# Designing a minibinder for oxygen-insensitive NADPH nitroreductase

The target is bacterial oxygen-insensitive NADPH nitroreductase.

Target sequence: MNFSTLIEQRYSIREFQKNQPVEQDVLERILNAGRMAPSAKNLQPWKFKLVSSPDLLDAICSSYPADWLRSAPHILIVTGCRDQAWVRRQDSYNSLETDLAIAMDHMILAASYEGIATCWIAAFDPAILYPALELGSGEDVFAITPLGYAAPGAKGRPKSRKPLAEVAEFL

Starting binder, the first parent: GLSALEELMALFERNAADPNFSFDKADPNDPRVLEVQRRYEALPVEDRVEFAKFVAKRGGGEGLFPSFD

Folding the sequences together gives this model.
Amino acid sequence: MNFSTLIEQRYSIREFQKNQPVEQDVLERILNAGRMAPSAKNLQPWKFKLVSSPDLLDAICSSYPADWLRSAPHILIVTGCRDQAWVRRQDSYNSLETDLAIAMDHMILAASYEGIATCWIAAFDPAILYPALELGSGEDVFAITPLGYAAPGAKGRPKSRKPLAEVAEFL
Amino acid sequence: GLSALEELMALFERNAADPNFSFDKADPNDPRVLEVQRRYEALPVEDRVEFAKFVAKRGGGEGLFPSFD
């Protein structure tokens, strides 16, 4: 599979096969793609939580009001600690969210490569989600995604992207 | 009278019943979206869970709780 095909086939999918768990070796390859992401000063300020237990899945799904999220056999949670990330001293930019986004997108592309569907969610309610998780001191949830095989007939919406000329300049 | 949760549920249903409005299609800065979000954030956590279940059963959650495309 070439890279252009990979980025074209990756869609946000919102219907999953609940009774079809993802194979452990596939899950590990997805997580390893995140592990291999670059980070500022190679600080790697991330943790990846792969959730499969029914009780924990139910608790997580309470933080985001979508029945389709409950159809997934797994949820991947990306967390990080702001005090473990690089800070640009001149203006206090903190690279945490940058590092976490790179790792998460590596895992999303790896999932697509393996035939595993995802949908990036950031609009969970932290007041519901955080007590459901055993988070360490200073650990924040960056984003979550279901992981699973797409339900039969599930399709992403057609991609609508600005023309290249609108978003790119050659200088 | 009605609790804050019950008032928010009623507000959501009034907006969802408007044929010229859809939470799922609304601008993120639409005043009706912002008001529902503001009231949701003021609820105790147990009531937020109940409102989330209420929205999930009725649709419209994508405009209030978006995901990426």

All structures and effects on binding described here are computed predictions, not laboratory measurements.

## Helix 3 and the C-terminal loop

Round 1. What do R48K and F65L do together? Binder Arg48, in helix 3, forms a salt bridge with target Asp125. Binder Phe65, in the C-terminal loop, lies against target Tyr64 and Pro65, with a backbone hydrogen bond to the former.

Prediction: The variant ranks lower, and the parent stays. Its placement on the target is uncertain, so contacts cannot explain the loss.

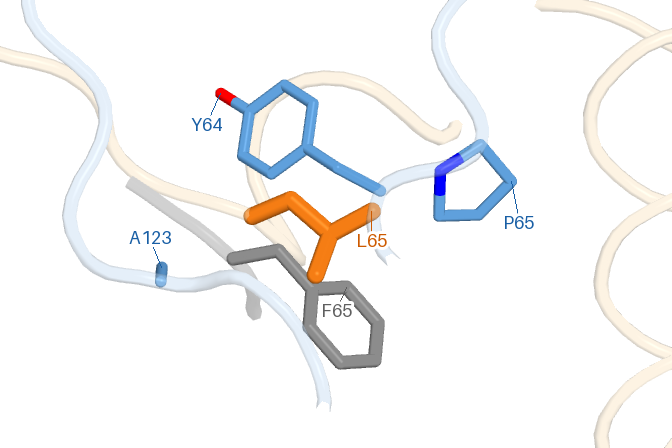
F65L beside target Tyr64, Pro65 and Ala123, with the old side chain gray, the new one orange and target residues blue. In every panel, a dashed line is a polar contact in that particular model; some don't hold up in repeat predictions, and the text doesn't count them.

Round 2. What about R48K alone, which gives target Asp125 a different positively charged partner?

Prediction: Predicted affinity decreases, and the change is dropped. Lysine keeps the salt bridge and also touches target Ile128. Charge alone seems insufficient: arginine's flat guanidinium group may pair better with the carboxylate.

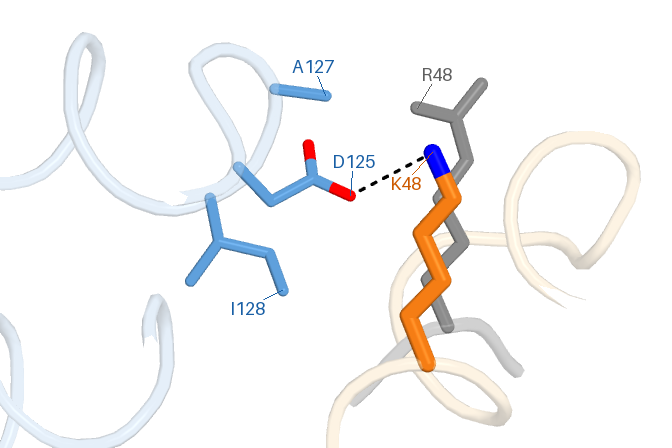
R48K beside target Asp125, Ala127 and Ile128.

Round 3. Binder Pro66, in the loop, rests against target Ala123. How does P66Y fare?

Prediction: It is predicted to bind worse and is set aside. No reliable bound structure emerges. Proline's rigid ring may shape the loop, or tyrosine may be too bulky here.

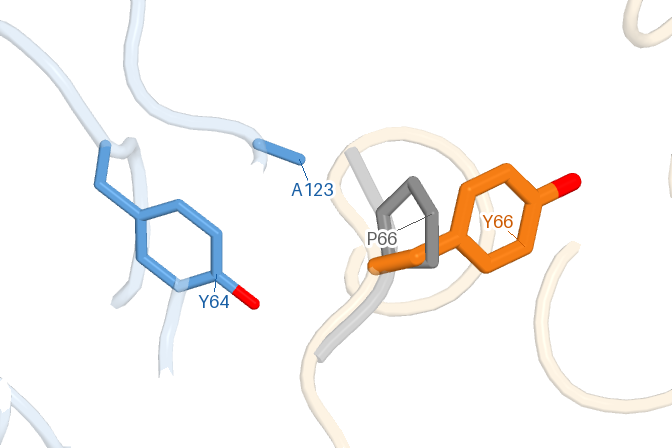
P66Y near target Tyr64 and Ala123.

Round 4. The binder's terminal Asp69 forms salt bridges with target Arg14 and Arg157. What follows when D69K reverses its charge?

Prediction: A large predicted loss leaves the parent in place. The binding arrangement is uncertain, but repulsion between lysine and the arginines is a likely cause.

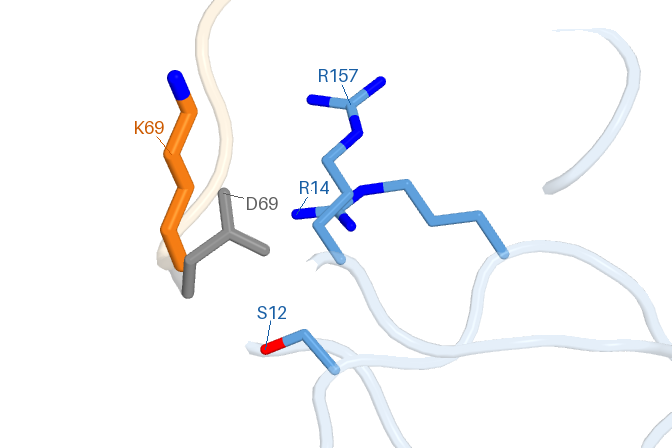
D69K with target Ser12, Arg14 and Arg157.

Round 5. Binder Val49, in helix 3, leans on target Ile128. What does shortening it with V49A do?

Prediction: Predicted affinity is about the same, and the parent stays. Alanine only grazes target Ser62 and Ile128, suggesting that valine's packing contributes little.

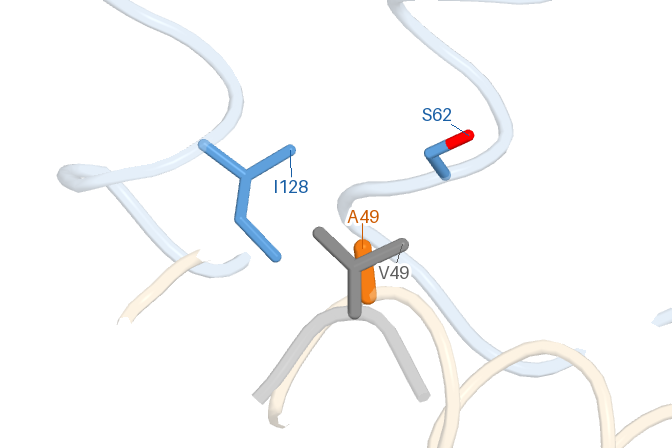
V49A next to target Ser62 and Ile128.

Round 6. What if D69E lengthens the acid that pairs with target Arg14 and Arg157?

Prediction: The variant ranks about level, so aspartate remains. Glutamate keeps both salt bridges and adds backbone hydrogen bonds to target Arg10 and Arg161. Charge appears to matter more than exact reach.

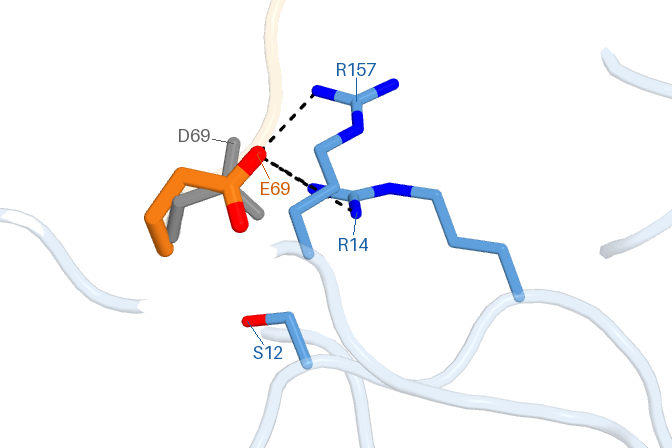
D69E among target Ser12, Arg14 and Arg157.

Round 7. How do P66A and F68M fare together? Binder Pro66 touches target Ala123. Its loop neighbour Phe68 nestles against target Trp120 and Ala122, with backbone hydrogen bonds to target Ser12, Arg14 and Trp120.

Prediction: The predicted effect is negative, and neither is kept. The new alanine scarcely reaches target Tyr64 and Ala123, while methionine retains the hydrogen bonds and Trp120 packing but loses Ala122. Looser packing at either position could be responsible.

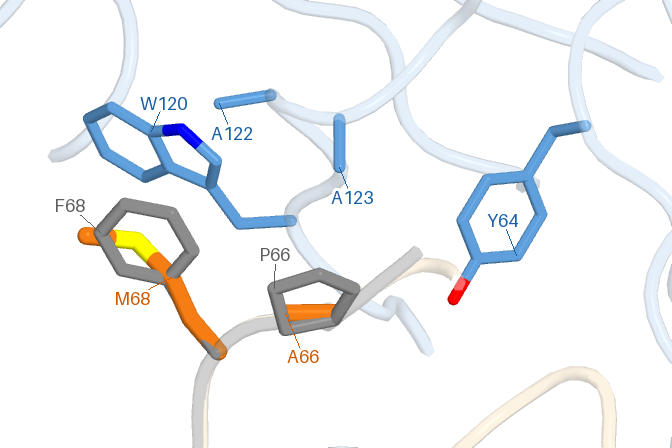
F68M and P66A with target Tyr64, Trp120, Ala122 and Ala123.

Round 8. What does V49I do by enlarging the side chain against target Ile128?

Prediction: The predicted effect is roughly neutral, and valine stays. Isoleucine meets the same residue. Together with the alanine result, this suggests a position tolerant of different nonpolar sizes.

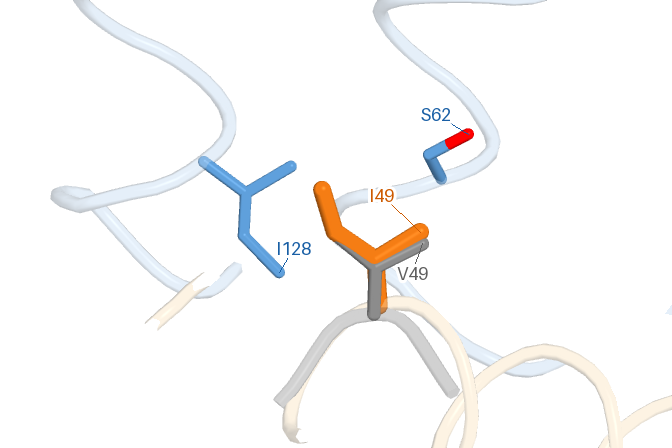
V49I beside target Ser62 and Ile128.

Round 9. Binder Ala56, in helix 3, sits against target Pro65. What is the effect of A56N?

Prediction: The design ranks lower and is discarded. Asparagine still touches that proline, but a larger, polar amide probably suits the nonpolar ring less well than a methyl group does.

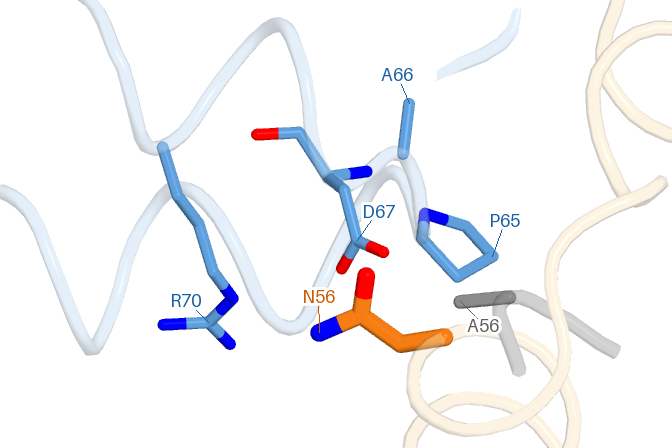
A56N near target Pro65, Ala66, Asp67 and Arg70.

Round 10. In helix 3, binder Arg48 pairs with target Asp125, and binder Ala52 touches target Pro65. What comes of R48Q with A52K?

Prediction: Predicted affinity decreases sharply, and the parent stands. The complex cannot be modelled with confidence. Glutamine removes the charge facing Asp125 and lysine brings one to a nonpolar contact, so either or both may contribute.

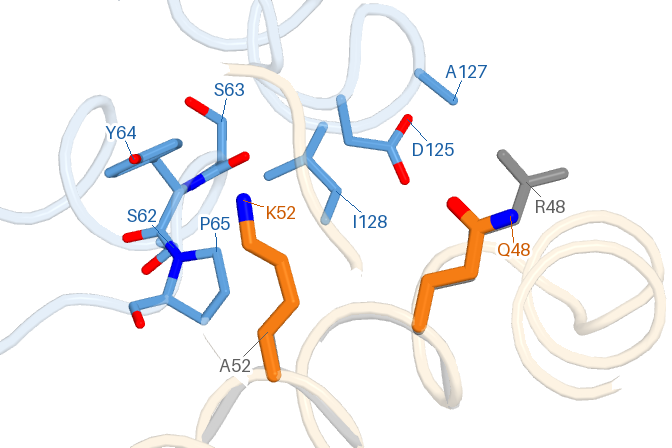
A52K and R48Q laid onto the parent's pose, near target Tyr64, Pro65, Asp125 and Ile128.

## The binder's tail and target Arg14

Round 11. What happens when D69Q puts a neutral amide in place of the acid bridging target Arg14 and Arg157?

Prediction: The result is a predicted loss, and aspartate is retained. There is no dependable structure to inspect. Since the similarly sized glutamate is tolerated, the missing charge is the likely reason.

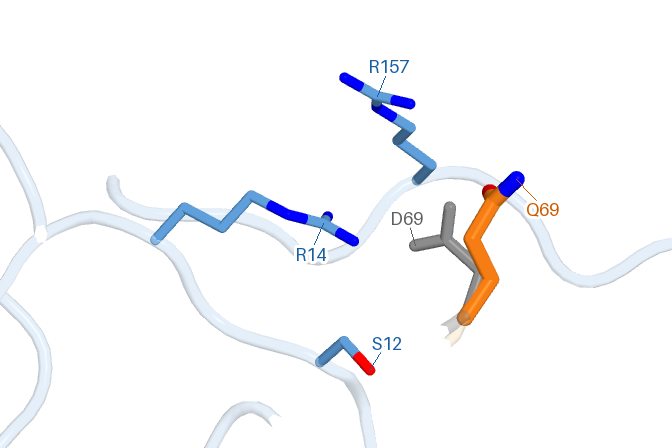
D69Q beside target Ser12, Arg14 and Arg157.

Round 12. Binder Ser67, in the loop, forms a hydrogen bond with target Arg14. How does S67V fare?

Prediction: Predicted affinity increases, and this design becomes the parent. Valine settles against target Tyr64, Trp68 and Cys119. Binder Glu62 gains contact with target Arg14, while binder Phe68 loses its backbone hydrogen bond to it. Burying a nonpolar side chain against aromatic rings and a cysteine plausibly outweighs the lost hydrogen bonds.

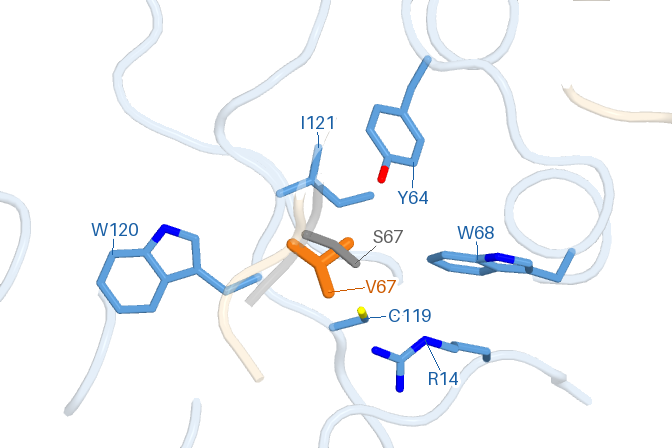
S67V with target Arg14, Tyr64, Trp68 and Cys119.

Round 13. Binder Arg48 pairs with target Asp125, and binder Asp69 with target Arg14 and Arg157. What do R48E and D69N do to the new parent?

Prediction: The pair is predicted to bind far worse and is dropped. Its position on the target is unresolved. Glutamate probably repels Asp125 and asparagine's side chain cannot form salt bridges, but their shares cannot be separated.

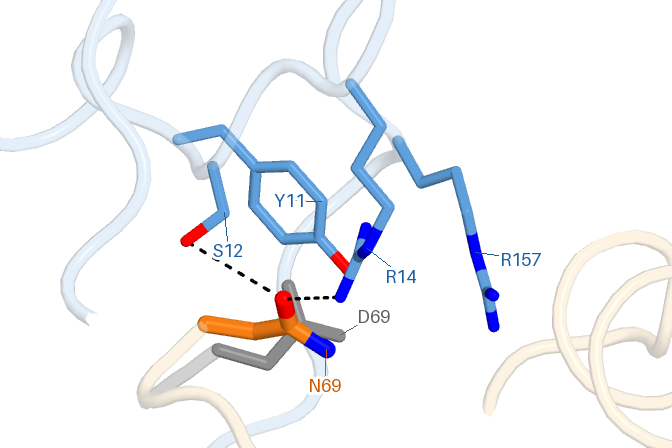
D69N near target Tyr11, Ser12, Arg14 and Arg157.

## Around target Pro65 and Asp125

Round 14. What about A52V with F65Y? Binder Ala52 touches target Pro65, while binder Phe65 contacts that proline and target Tyr64, with a backbone hydrogen bond to the latter.

Prediction: The pair gives a predicted gain, and both changes join the parent. Valine reaches target Tyr64 as well as Pro65. The new tyrosine keeps the backbone bond and lies against target Pro65 and Ala123. Fuller coverage of this patch may explain the gain, though neither change is tested alone.

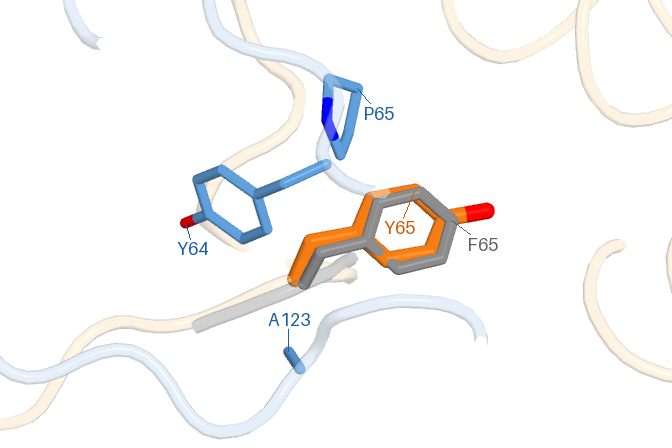
F65Y beside target Tyr64, Pro65 and Ala123.

Round 15. What if R48M replaces the salt-bridge partner of target Asp125 with a long, uncharged side chain?

Prediction: The predicted effect is strongly negative, so arginine stays. Methionine only brushes target Asp125, Ala127 and Ile128. Elsewhere, binder Glu62 and Asp69 lose salt bridges to target Arg14 and Arg157 respectively, although Asp69 gains backbone hydrogen bonds to target Arg10 and Arg161. Leaving Asp125 without a charged partner is probably the main cost.

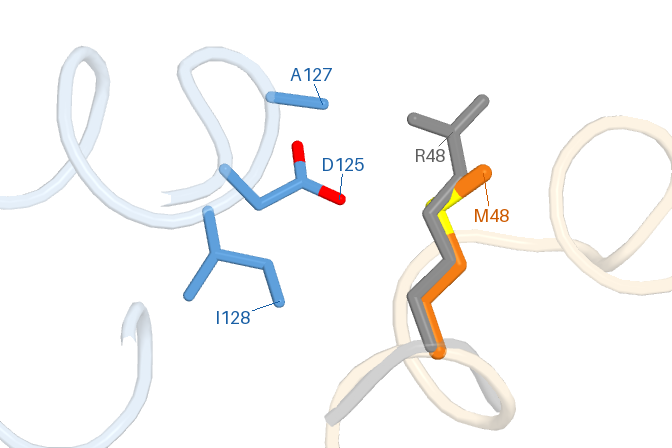
R48M with target Asp125, Ala127 and Ile128.

Round 16. Binder Val52 now rests on target Tyr64 and Pro65. What does V52L do?

Prediction: It ranks higher and becomes the parent. Leucine contacts target Ser63 and Pro65, and its longer nonpolar side chain may fit this surface more closely. The predicted gain comes even though binder Asp69 loses its salt bridge with target Arg157.

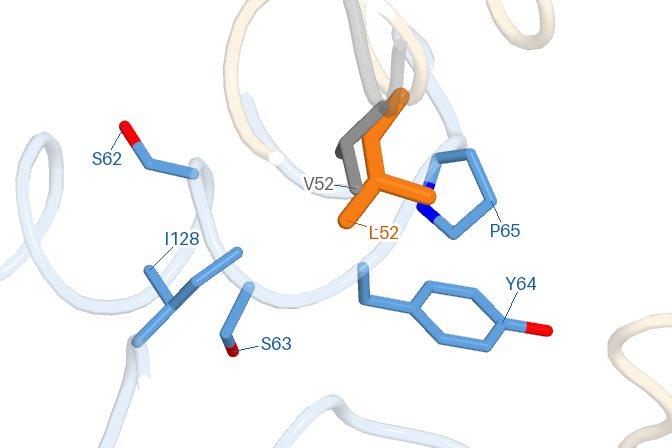
V52L among target Ser62, Ser63, Tyr64, Pro65 and Ile128.

Round 17. In this parent, binder Ala56 touches target Pro65 and Ala66, while binder Pro66 only skims target Tyr64 and Ala123. How do A56I and P66L fare together?

Prediction: They bring a large predicted loss and are not kept. No trustworthy placement is found. Isoleucine may crowd the target, and leucine may loosen the loop. Earlier single changes at both positions also rank lower, so either could be at fault.

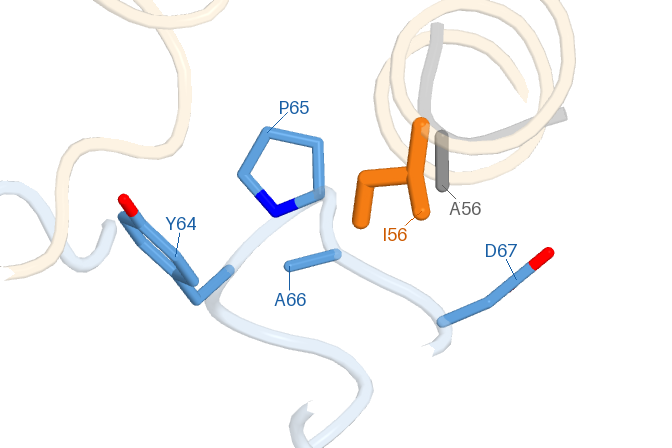
A56I laid onto the parent's pose, beside target Tyr64, Pro65, Ala66 and Asp67.

Round 18. Binder Tyr40, in helix 2, lies against target Asp125 and forms a hydrogen bond with it. What follows from Y40N?

Prediction: Predicted affinity decreases, and tyrosine stays. Asparagine hardly reaches Asp125 and is probably too short to supply the hydrogen bond. Binder Asp69 regains its salt bridge with target Arg157, without making up the difference.

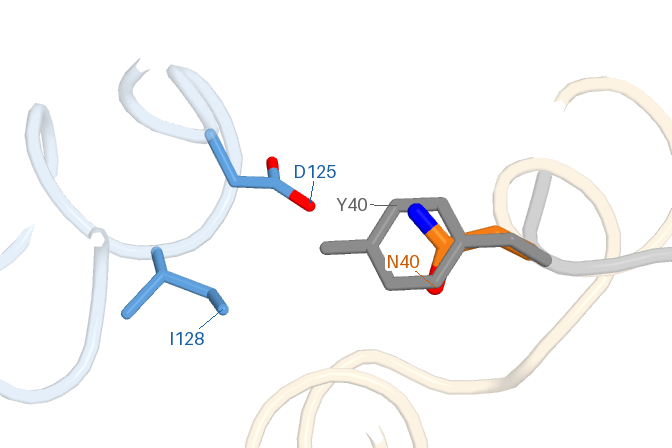
Y40N near target Asp125 and Ile128.

## The interface as a whole

The best design is the parent from round 16. It carries A52L (by way of valine), F65Y and S67V, and is predicted to bind far better than the starting binder, with a confidently modelled interface.

Final sequence: GLSALEELMALFERNAADPNFSFDKADPNDPRVLEVQRRYEALPVEDRVEFLKFVAKRGGGEGLYPVFD

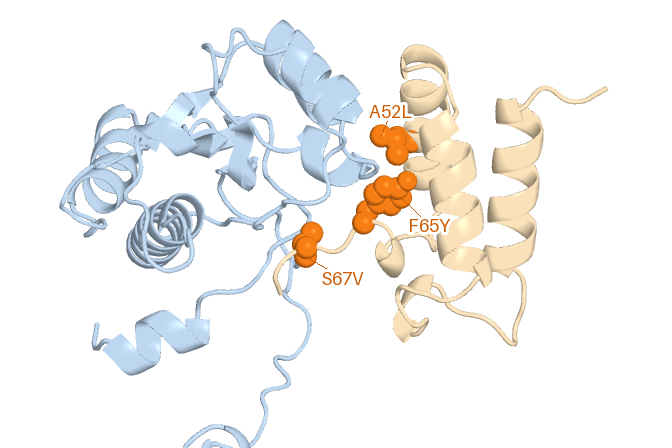
The final complex, with the target pale blue, the binder pale orange and side chains that differ from the start as orange spheres.

What does this target want from a binder?

The predictions favor charged anchors with nonpolar packing between them. Target Asp125 is best served by binder Arg48, supported by a hydrogen bond from binder Tyr40. At binder position 69, either aspartate or glutamate suits the basic patch around target Arg14. The additional bridge to target Arg157 appears dispensable, since the best design lacks it.

Between these anchors, the predictions favor leucine at binder position 52, against target Ser63 and Pro65, and valine at binder position 67, against target Trp68 and Cys119. Binder Val55, the small Ala56 and the aromatic Tyr65 also surround target Pro65, although tyrosine's own advantage over phenylalanine is untested. Binder Pro66 may hold the loop in shape, while binder Phe68 pairs backbone to backbone with target Trp120 and touches target Ala122. Binder position 49 accepts alanine, valine or isoleucine about equally.

The predictions argue against replacing binder Arg48, even with lysine, and against neutralizing or especially reversing the charge at position 69. They also disfavor shortening binder Tyr40, enlarging Ala56 or giving up Pro66.